User: What surface does this nanobody cover on its target, a HigA family addiction module antidote protein from Gemmatimonadaceae?

Target: MAMHSPPHPGVFLRDEVLVANGLSVSETADLLEVARPTLSKLLNGRADLSAEMALRFEQVFGLRMATLLAMQAAYDEATIRQTRAKLRLKPFRPAAV

Starting nanobody: QVQLVESGGGLVQAGGSLRLSCAASGSFSRVVVYGWYRQAPGKQRELVATIFGNGFAFYADSVKGRFTISRDNAKNTVYLQMNSLKPEDTAVYYCRHIVRVSGRARKYWGQGTQVTVSS

Folding the sequences together gives this model.
Amino acid sequence: MAMHSPPHPGVFLRDEVLVANGLSVSETADLLEVARPTLSKLLNGRADLSAEMALRFEQVFGLRMATLLAMQAAYDEATIRQTRAKLRLKPFRPAAV
Amino acid sequence: QVQLVESGGGLVQAGGSLRLSCAASGSFSRVVVYGWYRQAPGKQRELVATIFGNGFAFYADSVKGRFTISRDNAKNTVYLQMNSLKPEDTAVYYCRHIVRVSGRARKYWGQGTQVTVSS
Repeated sequence: MAMHSPPHPGVFLRDEVLVANGLSVSETADLLEVARPTLSKLLNGRADLSAEMALRFEQVFGLRMATLLAMQAAYDEATIRQTRAKLRLKPFRPAAV
Repeated sequence: QVQLVESGGGLVQAGGSLRLSCAASGSFSRVVVYGWYRQAPGKQRELVATIFGNGFAFYADSVKGRFTISRDNAKNTVYLQMNSLKPEDTAVYYCRHIVRVSGRARKYWGQGTQVTVSS
């Protein structure tokens, strides 16, 4: 069931890489050569996807780093638009060119 | 106890096509992820494409639209159809799979197959 807002990239990775393929967090941490707690925080949506982690997912699983980082950016944009929906600043009016 | 064997490499003219295959054999439950990597002389090994057992596939930007990865889970075999080949595609191509062995997923590499694309 697709949502209007994008999912957290870590939750996407949990569902599409780990769950879909029967991989445990421990196995995946070993494959990525990262600490299990670091990976677990990402997969539970408690940490942002770093460029370092995105590179590791690319090298091991083939998910493109650029795509994963774009997912993090989309998640951040959706989050801030929801939580600061009432923020209204006046646009800067540049000098006539 | 898992062996990966690549085939289908060779010499081809620019604009031509090749089809690589890589079969996994030995004692294991299943292949979790199939993958193709390549290494040109003096360069780092780079991802070309991966495909998961469920059919979800990913490609490097440099090959998107030209290469197609596919798999046959029953044969534990991955294929790479390489079309519109360019001289910069010249490399040793390796298969790398994530294979479940004795309840644990592990990485295995093939020995590599040479692909040479001449102008």

Reply: It covers two helical stretches and their adjoining loops, roughly target residues 21 to 31 and 59 to 64. The surface combines hydrophobic L31, V60 and F61 with acidic E27 and D30 and basic R64. Numbering is sequential along each chain, with no antibody scheme applied.

All structures and binding changes here come from a computational model's assessment of predicted interfaces, not from measurement. Each mutant is built on and compared with the incumbent, the best design so far, which is initially the starting nanobody.

User: What does I98E do in the nanobody's CDR3?

Reply: Predicted affinity falls sharply. I98 rests against the target's L31 and F61, and with glutamate the model finds no reliable binding arrangement. Burying a charge against these hydrophobic side chains is probably costly.

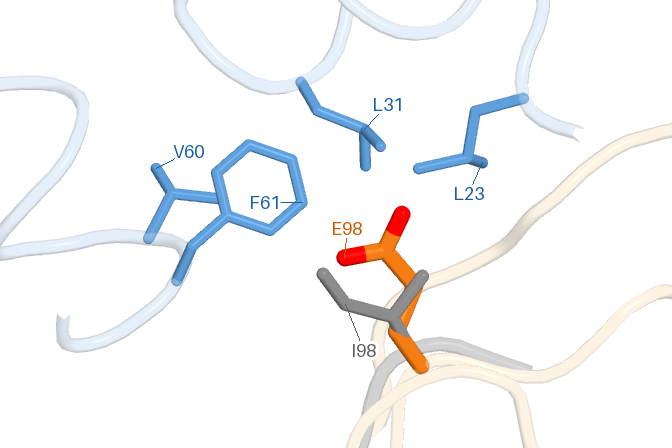
I98E overlaid on the earlier pose near L31 and F61, with the old side chain gray, the new one orange and target residues blue. In every panel, a dashed line is a polar contact in that particular model; a bond that most other predictions lack is treated as absent in the text.

User: What about T50D in CDR2 together with I98V?

Reply: This mutant ranks far lower and cannot be placed with confidence. T50 hydrogen-bonds to the backbone of target F61 and lies against F61 and G62. Aspartate brings charge into that close contact, while valine shortens the side chain reaching L31 and F61. Either or both could be responsible.

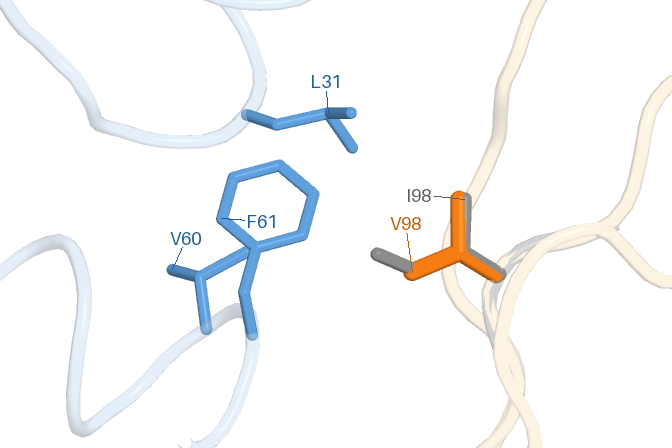
I98V overlaid on the earlier pose beside target L31, V60 and F61.

User: And T50Y with F52H, both in CDR2?

Reply: The calculation strongly disfavors the pair, leaving the pose uncertain. Tyrosine may be too large for threonine's place beside target F61 and G62. Histidine is smaller and more polar than F52, whose ring contacts target N21 and F61. Their effects cannot be separated.

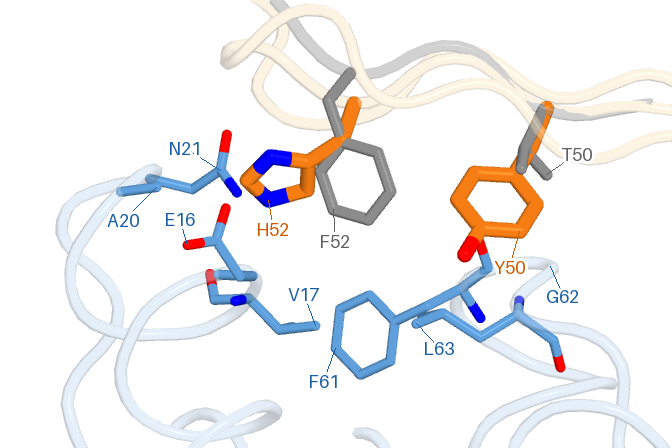
T50Y and F52H overlaid on the earlier pose near target N21, F61 and G62.

User: How does F58S in CDR2 fare?

Reply: It is predicted to destabilize the complex severely. F58 covers the target loop at G62 and L63, and the mutant has no dependable pose. Glycine leaves backbone exposed for a flat ring to lie against, a surface serine is probably too small to cover.

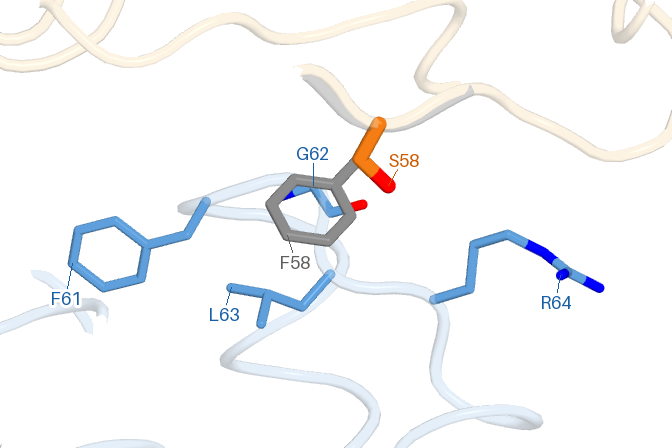
F58S overlaid on the earlier pose beside target G62 and L63.

User: What happens with F52R?

Reply: Predicted affinity drops steeply, and the model cannot settle on a complex. A flexible, charged arginine seems a poor replacement for the ring against target N21 and F61. As a lone substitution, it shows that position 52 is sensitive in its own right.

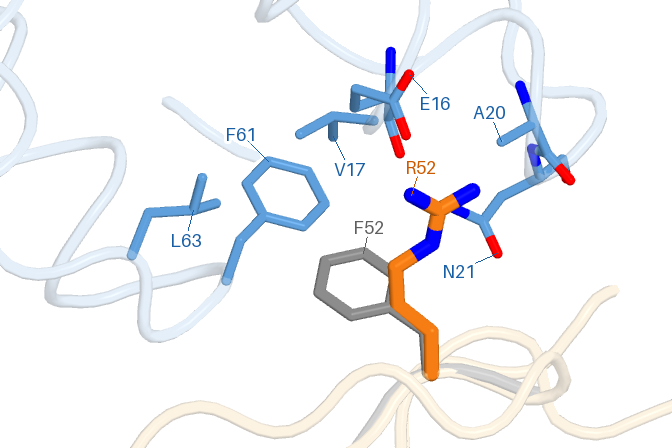
F52R overlaid on the earlier pose near target E16, N21 and F61.

User: And R96I, at the base of CDR3?

Reply: It is expected to reduce affinity greatly. R96 donates a hydrogen bond to the backbone of target V60, which an isoleucine side chain cannot do. No trustworthy pose emerges, so the arginine may help anchor the nanobody.

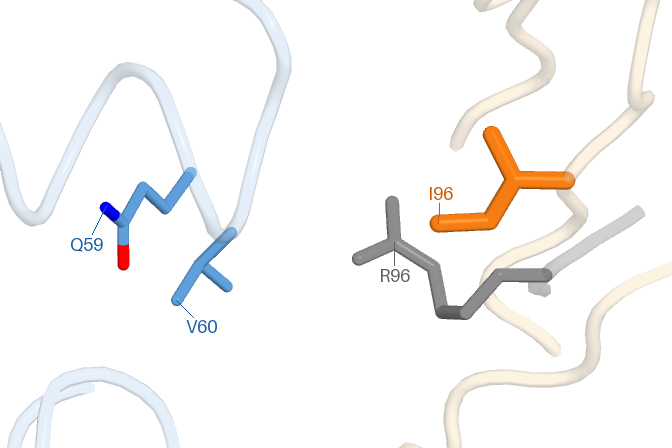
R96I beside target Q59 and V60.

User: What does Y59F do in CDR2?

Reply: Predicted affinity rises, and this mutant becomes the incumbent. The substitution removes a hydroxyl, but either ring only grazes target R64. Elsewhere, the nanobody's T50 loses its contact with target G62. The contacts do not explain the gain.

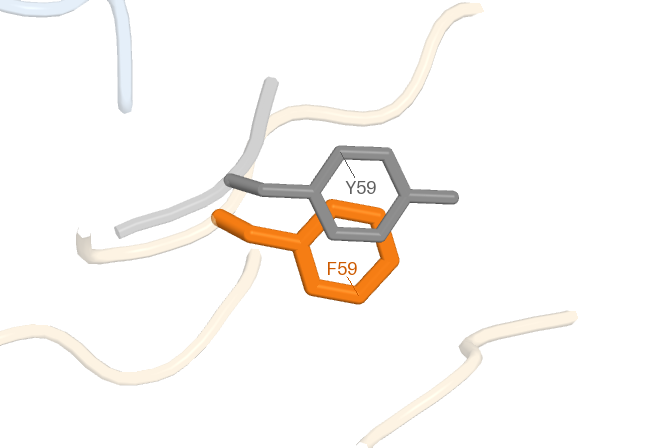
Y59F, with no target residue near enough to be drawn.

User: How about K107Y in CDR3?

Reply: It ranks lower than the incumbent. There, K107 hydrogen-bonds to the backbone of target L31, touches L31 and V60, and forms a salt bridge with E33. Tyrosine preserves everything but the salt bridge, suggesting that the positive charge is useful.

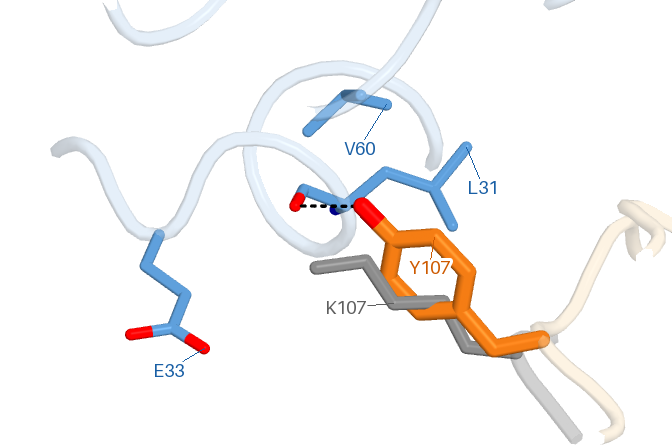
K107Y beside target L31, E33 and V60.

User: And R96K?

Reply: The calculation disfavors it heavily. Lysine retains both the charge and the hydrogen bond to the backbone of target V60, so the contacts alone do not account for the loss. Arginine's longer reach and flat guanidinium group may matter.

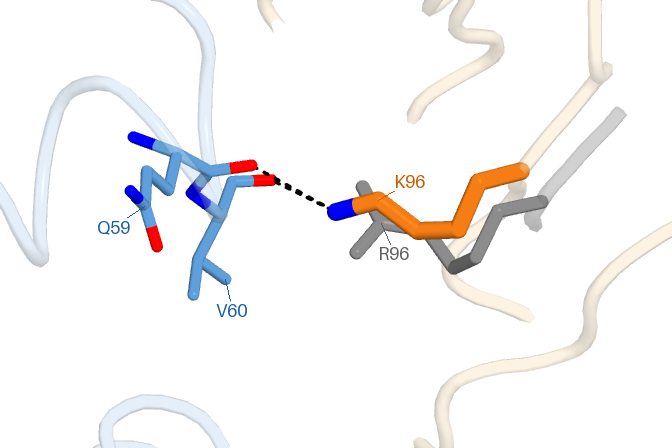
R96K near target Q59 and V60.

User: What comes of V32I in CDR1?

Reply: It is predicted to stabilize the complex and becomes the new incumbent, keeping Y59F. Valine only brushes target N21 in the previous incumbent, whereas isoleucine sits against it. The nanobody's R104 also gains contact with target E27. The extra carbon plausibly fills a small gap.

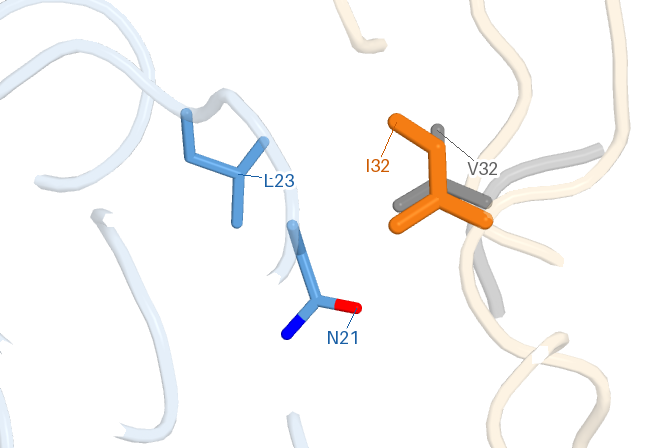
V32I beside target N21 and L23.

User: What about F56N in CDR2 with R106N in CDR3?

Reply: Together they are expected to enhance affinity, and both join Y59F and V32I in the incumbent. Position 56 has no persistent target contact with either side chain, and position 106 only skims target L31 before and after. The contacts offer no explanation, and neither substitution can be credited alone.

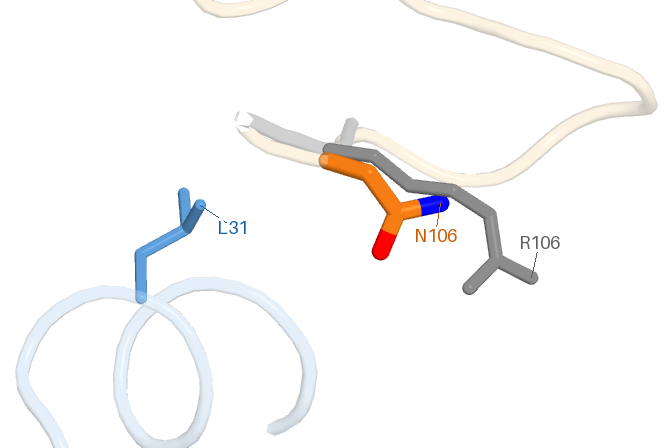
R106N near target L31.

User: How does I98W do?

Reply: Predicted affinity falls a long way, with no credible pose. Tryptophan is hydrophobic, but its double ring probably overfills the space isoleucine occupies against target L31 and F61.

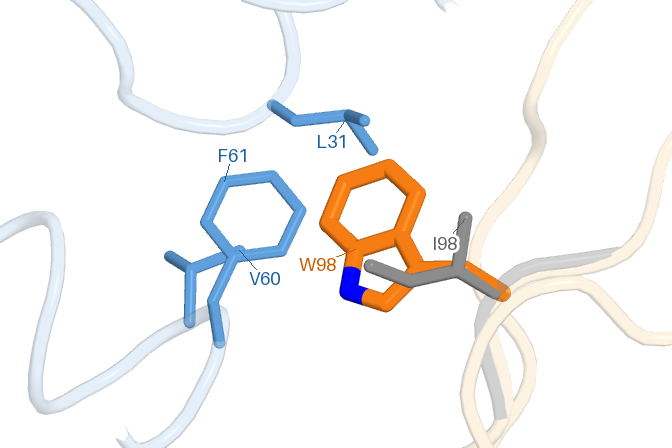
I98W overlaid on the earlier pose beside target L31, V60 and F61.

User: And I98L?

Reply: This mutant ranks far below the incumbent. Leucine still meets target L31 and F61, but the nanobody's R104 stops nestling against E27, and K107 loses its E33 salt bridge and V60 contact. Leucine is isoleucine's size with a different branch point, so exact shape here may position the rest of CDR3.

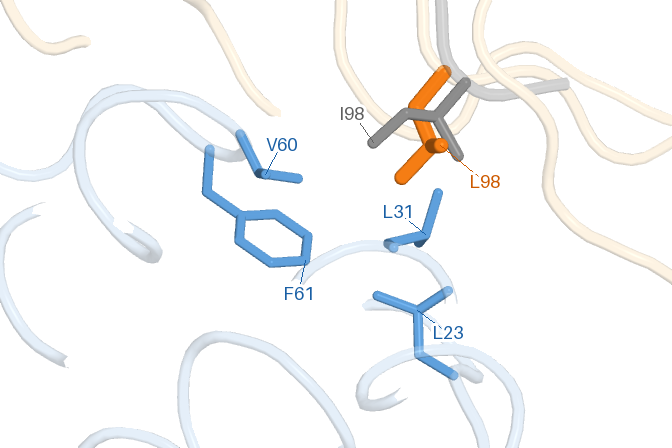
I98L among target L23, L31, V60 and F61.

User: What about F52Q with R100E in CDR3?

Reply: The pair is predicted to destabilize the complex greatly, and its geometry is unresolved. Glutamine removes the ring against target N21 and F61. R100 hydrogen-bonds to the backbone of target G22 and forms a salt bridge with E27, which glutamate would tend to repel. Both are plausible causes.

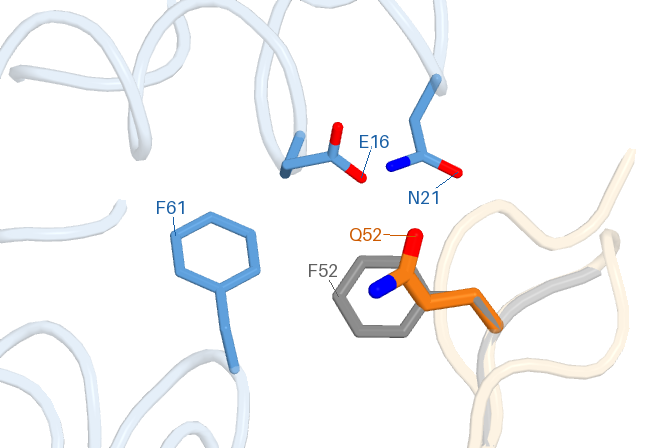
F52Q overlaid on the earlier pose near target E16, N21 and F61.

User: And F58L combined with I98T?

Reply: A large reduction in affinity is expected, with no convincing placement on the target. Leucine lacks the flat ring that covers target G62 and L63, while threonine puts a smaller, polar group against L31 and F61. Both positions are sensitive to other single substitutions, but this loss cannot be assigned to either.

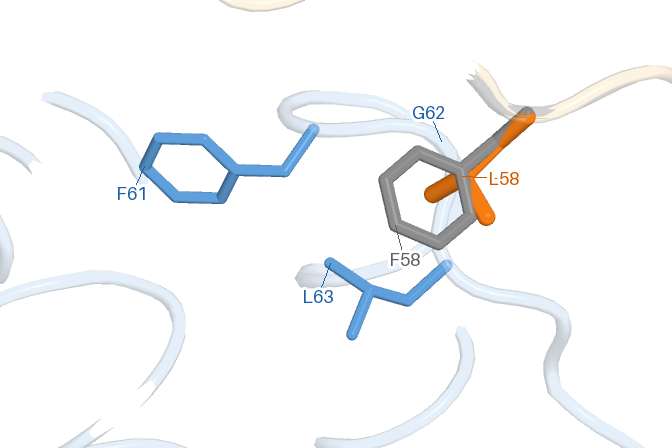
F58L overlaid on the earlier pose beside target F61, G62 and L63.

User: What does R96V do?

Reply: Predicted affinity falls substantially. Valine makes no lasting target contact, so the hydrogen bond to V60 disappears. The nanobody's K107 also loses its L31 backbone bond, E33 salt bridge and V60 contact. Taken with the isoleucine and lysine results, this suggests that arginine specifically supports this part of the interface.

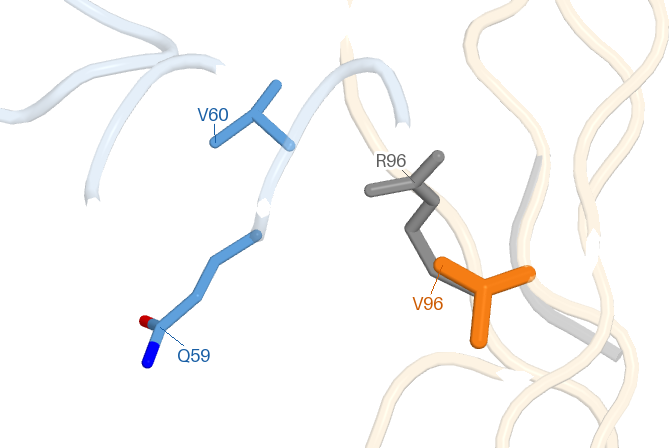
R96V near target Q59 and V60.

User: How about R104W in CDR3?

Reply: It ranks about level with the incumbent, which stays. Arginine lies along target E27 and forms a salt bridge with D30. Tryptophan lies against S26 and E27 and hydrogen-bonds to D30, so broader contact may offset the lost charge pairing.

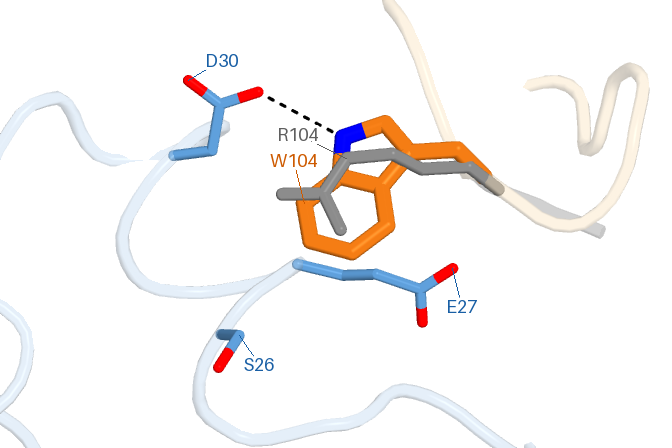
R104W beside target S26, E27 and D30.

User: And R100H with G103A, both in CDR3?

Reply: The calculation disfavors this mutant. Histidine hydrogen-bonds to target E27 but loses arginine's salt bridge and its bond to the G22 backbone. Position 103 has only glancing contact with E27 either way, while the nanobody's A105 takes over from R104 in resting against E27. Losing arginine's interactions is a plausible cause, though alanine could also constrain the loop.

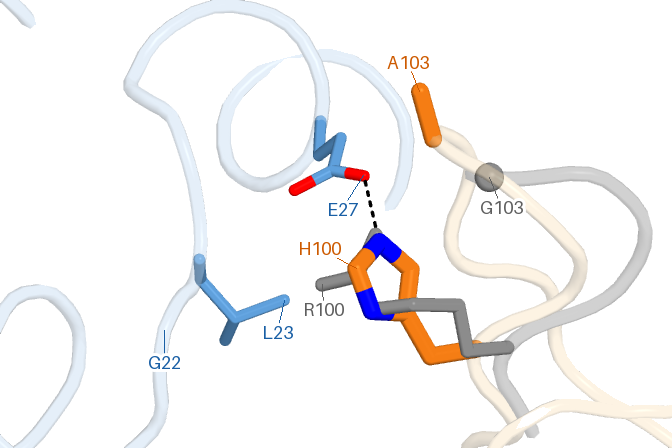
R100H and G103A near target G22, L23 and E27.

User: What happens with F59Y?

Reply: Predicted affinity is essentially unchanged, and the incumbent keeps F59. Both rings remain at the fringe of target R64. Since restoring tyrosine costs nothing evident, the earlier gain from Y59F may depend on the surrounding sequence or reflect variability in the calculation.

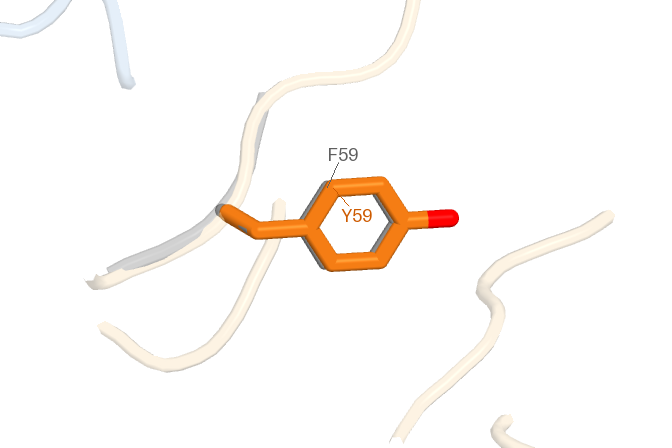
F59Y, with no target residue close enough to show.

User: Which design comes out best, and what does this target want from a binder?

Reply: The best carries V32I, F56N, Y59F and R106N. It ranks far higher than the starting nanobody, with a confidently predicted interface.

Final nanobody: QVQLVESGGGLVQAGGSLRLSCAASGSFSRVIVYGWYRQAPGKQRELVATIFGNGNAFFADSVKGRFTISRDNAKNTVYLQMNSLKPEDTAVYYCRHIVRVSGRANKYWGQGTQVTVSS

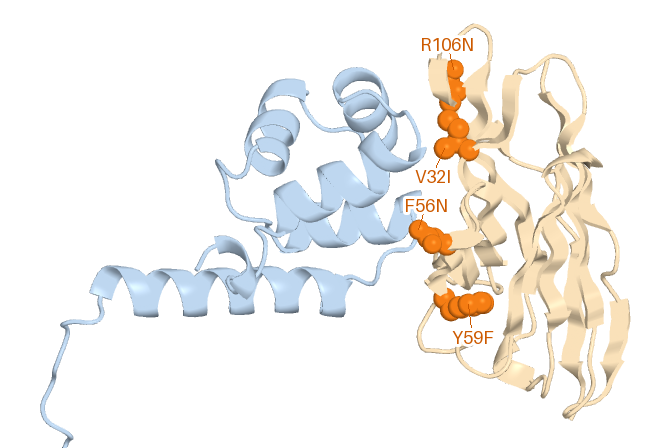
The whole final complex, with the target pale blue, the nanobody pale orange and side chains that differ from the start as orange spheres.

The predictions favor a closely fitted hydrophobic center. On the nanobody, that means isoleucine at 98 against target L31 and F61, phenylalanine at 52 against N21 and F61, and phenylalanine at 58 over G62 and L63. Isoleucine is preferred to valine at 32, beside target N21.

Around that center, they favor side chains that bond to exposed target backbone or pair with its acids: arginine at 96 for the V60 backbone and lysine at 107 for E33. R100, spanning target G22 and E27, and T50, bonded to the F61 backbone, also look worth keeping, although both are changed only in double mutants. Position 104 accepts arginine or tryptophan beside target D30, position 59 accepts either aromatic ring, and asparagines at 56 and 106 are favored as a pair.

The predictions argue against charge or extra bulk at 98, giving up the rings at 52 and 58, and removing positive charge opposite the target's E33. Even similar replacements are strongly disfavored at 96 and 98, where side-chain shape appears to matter as much as chemical class.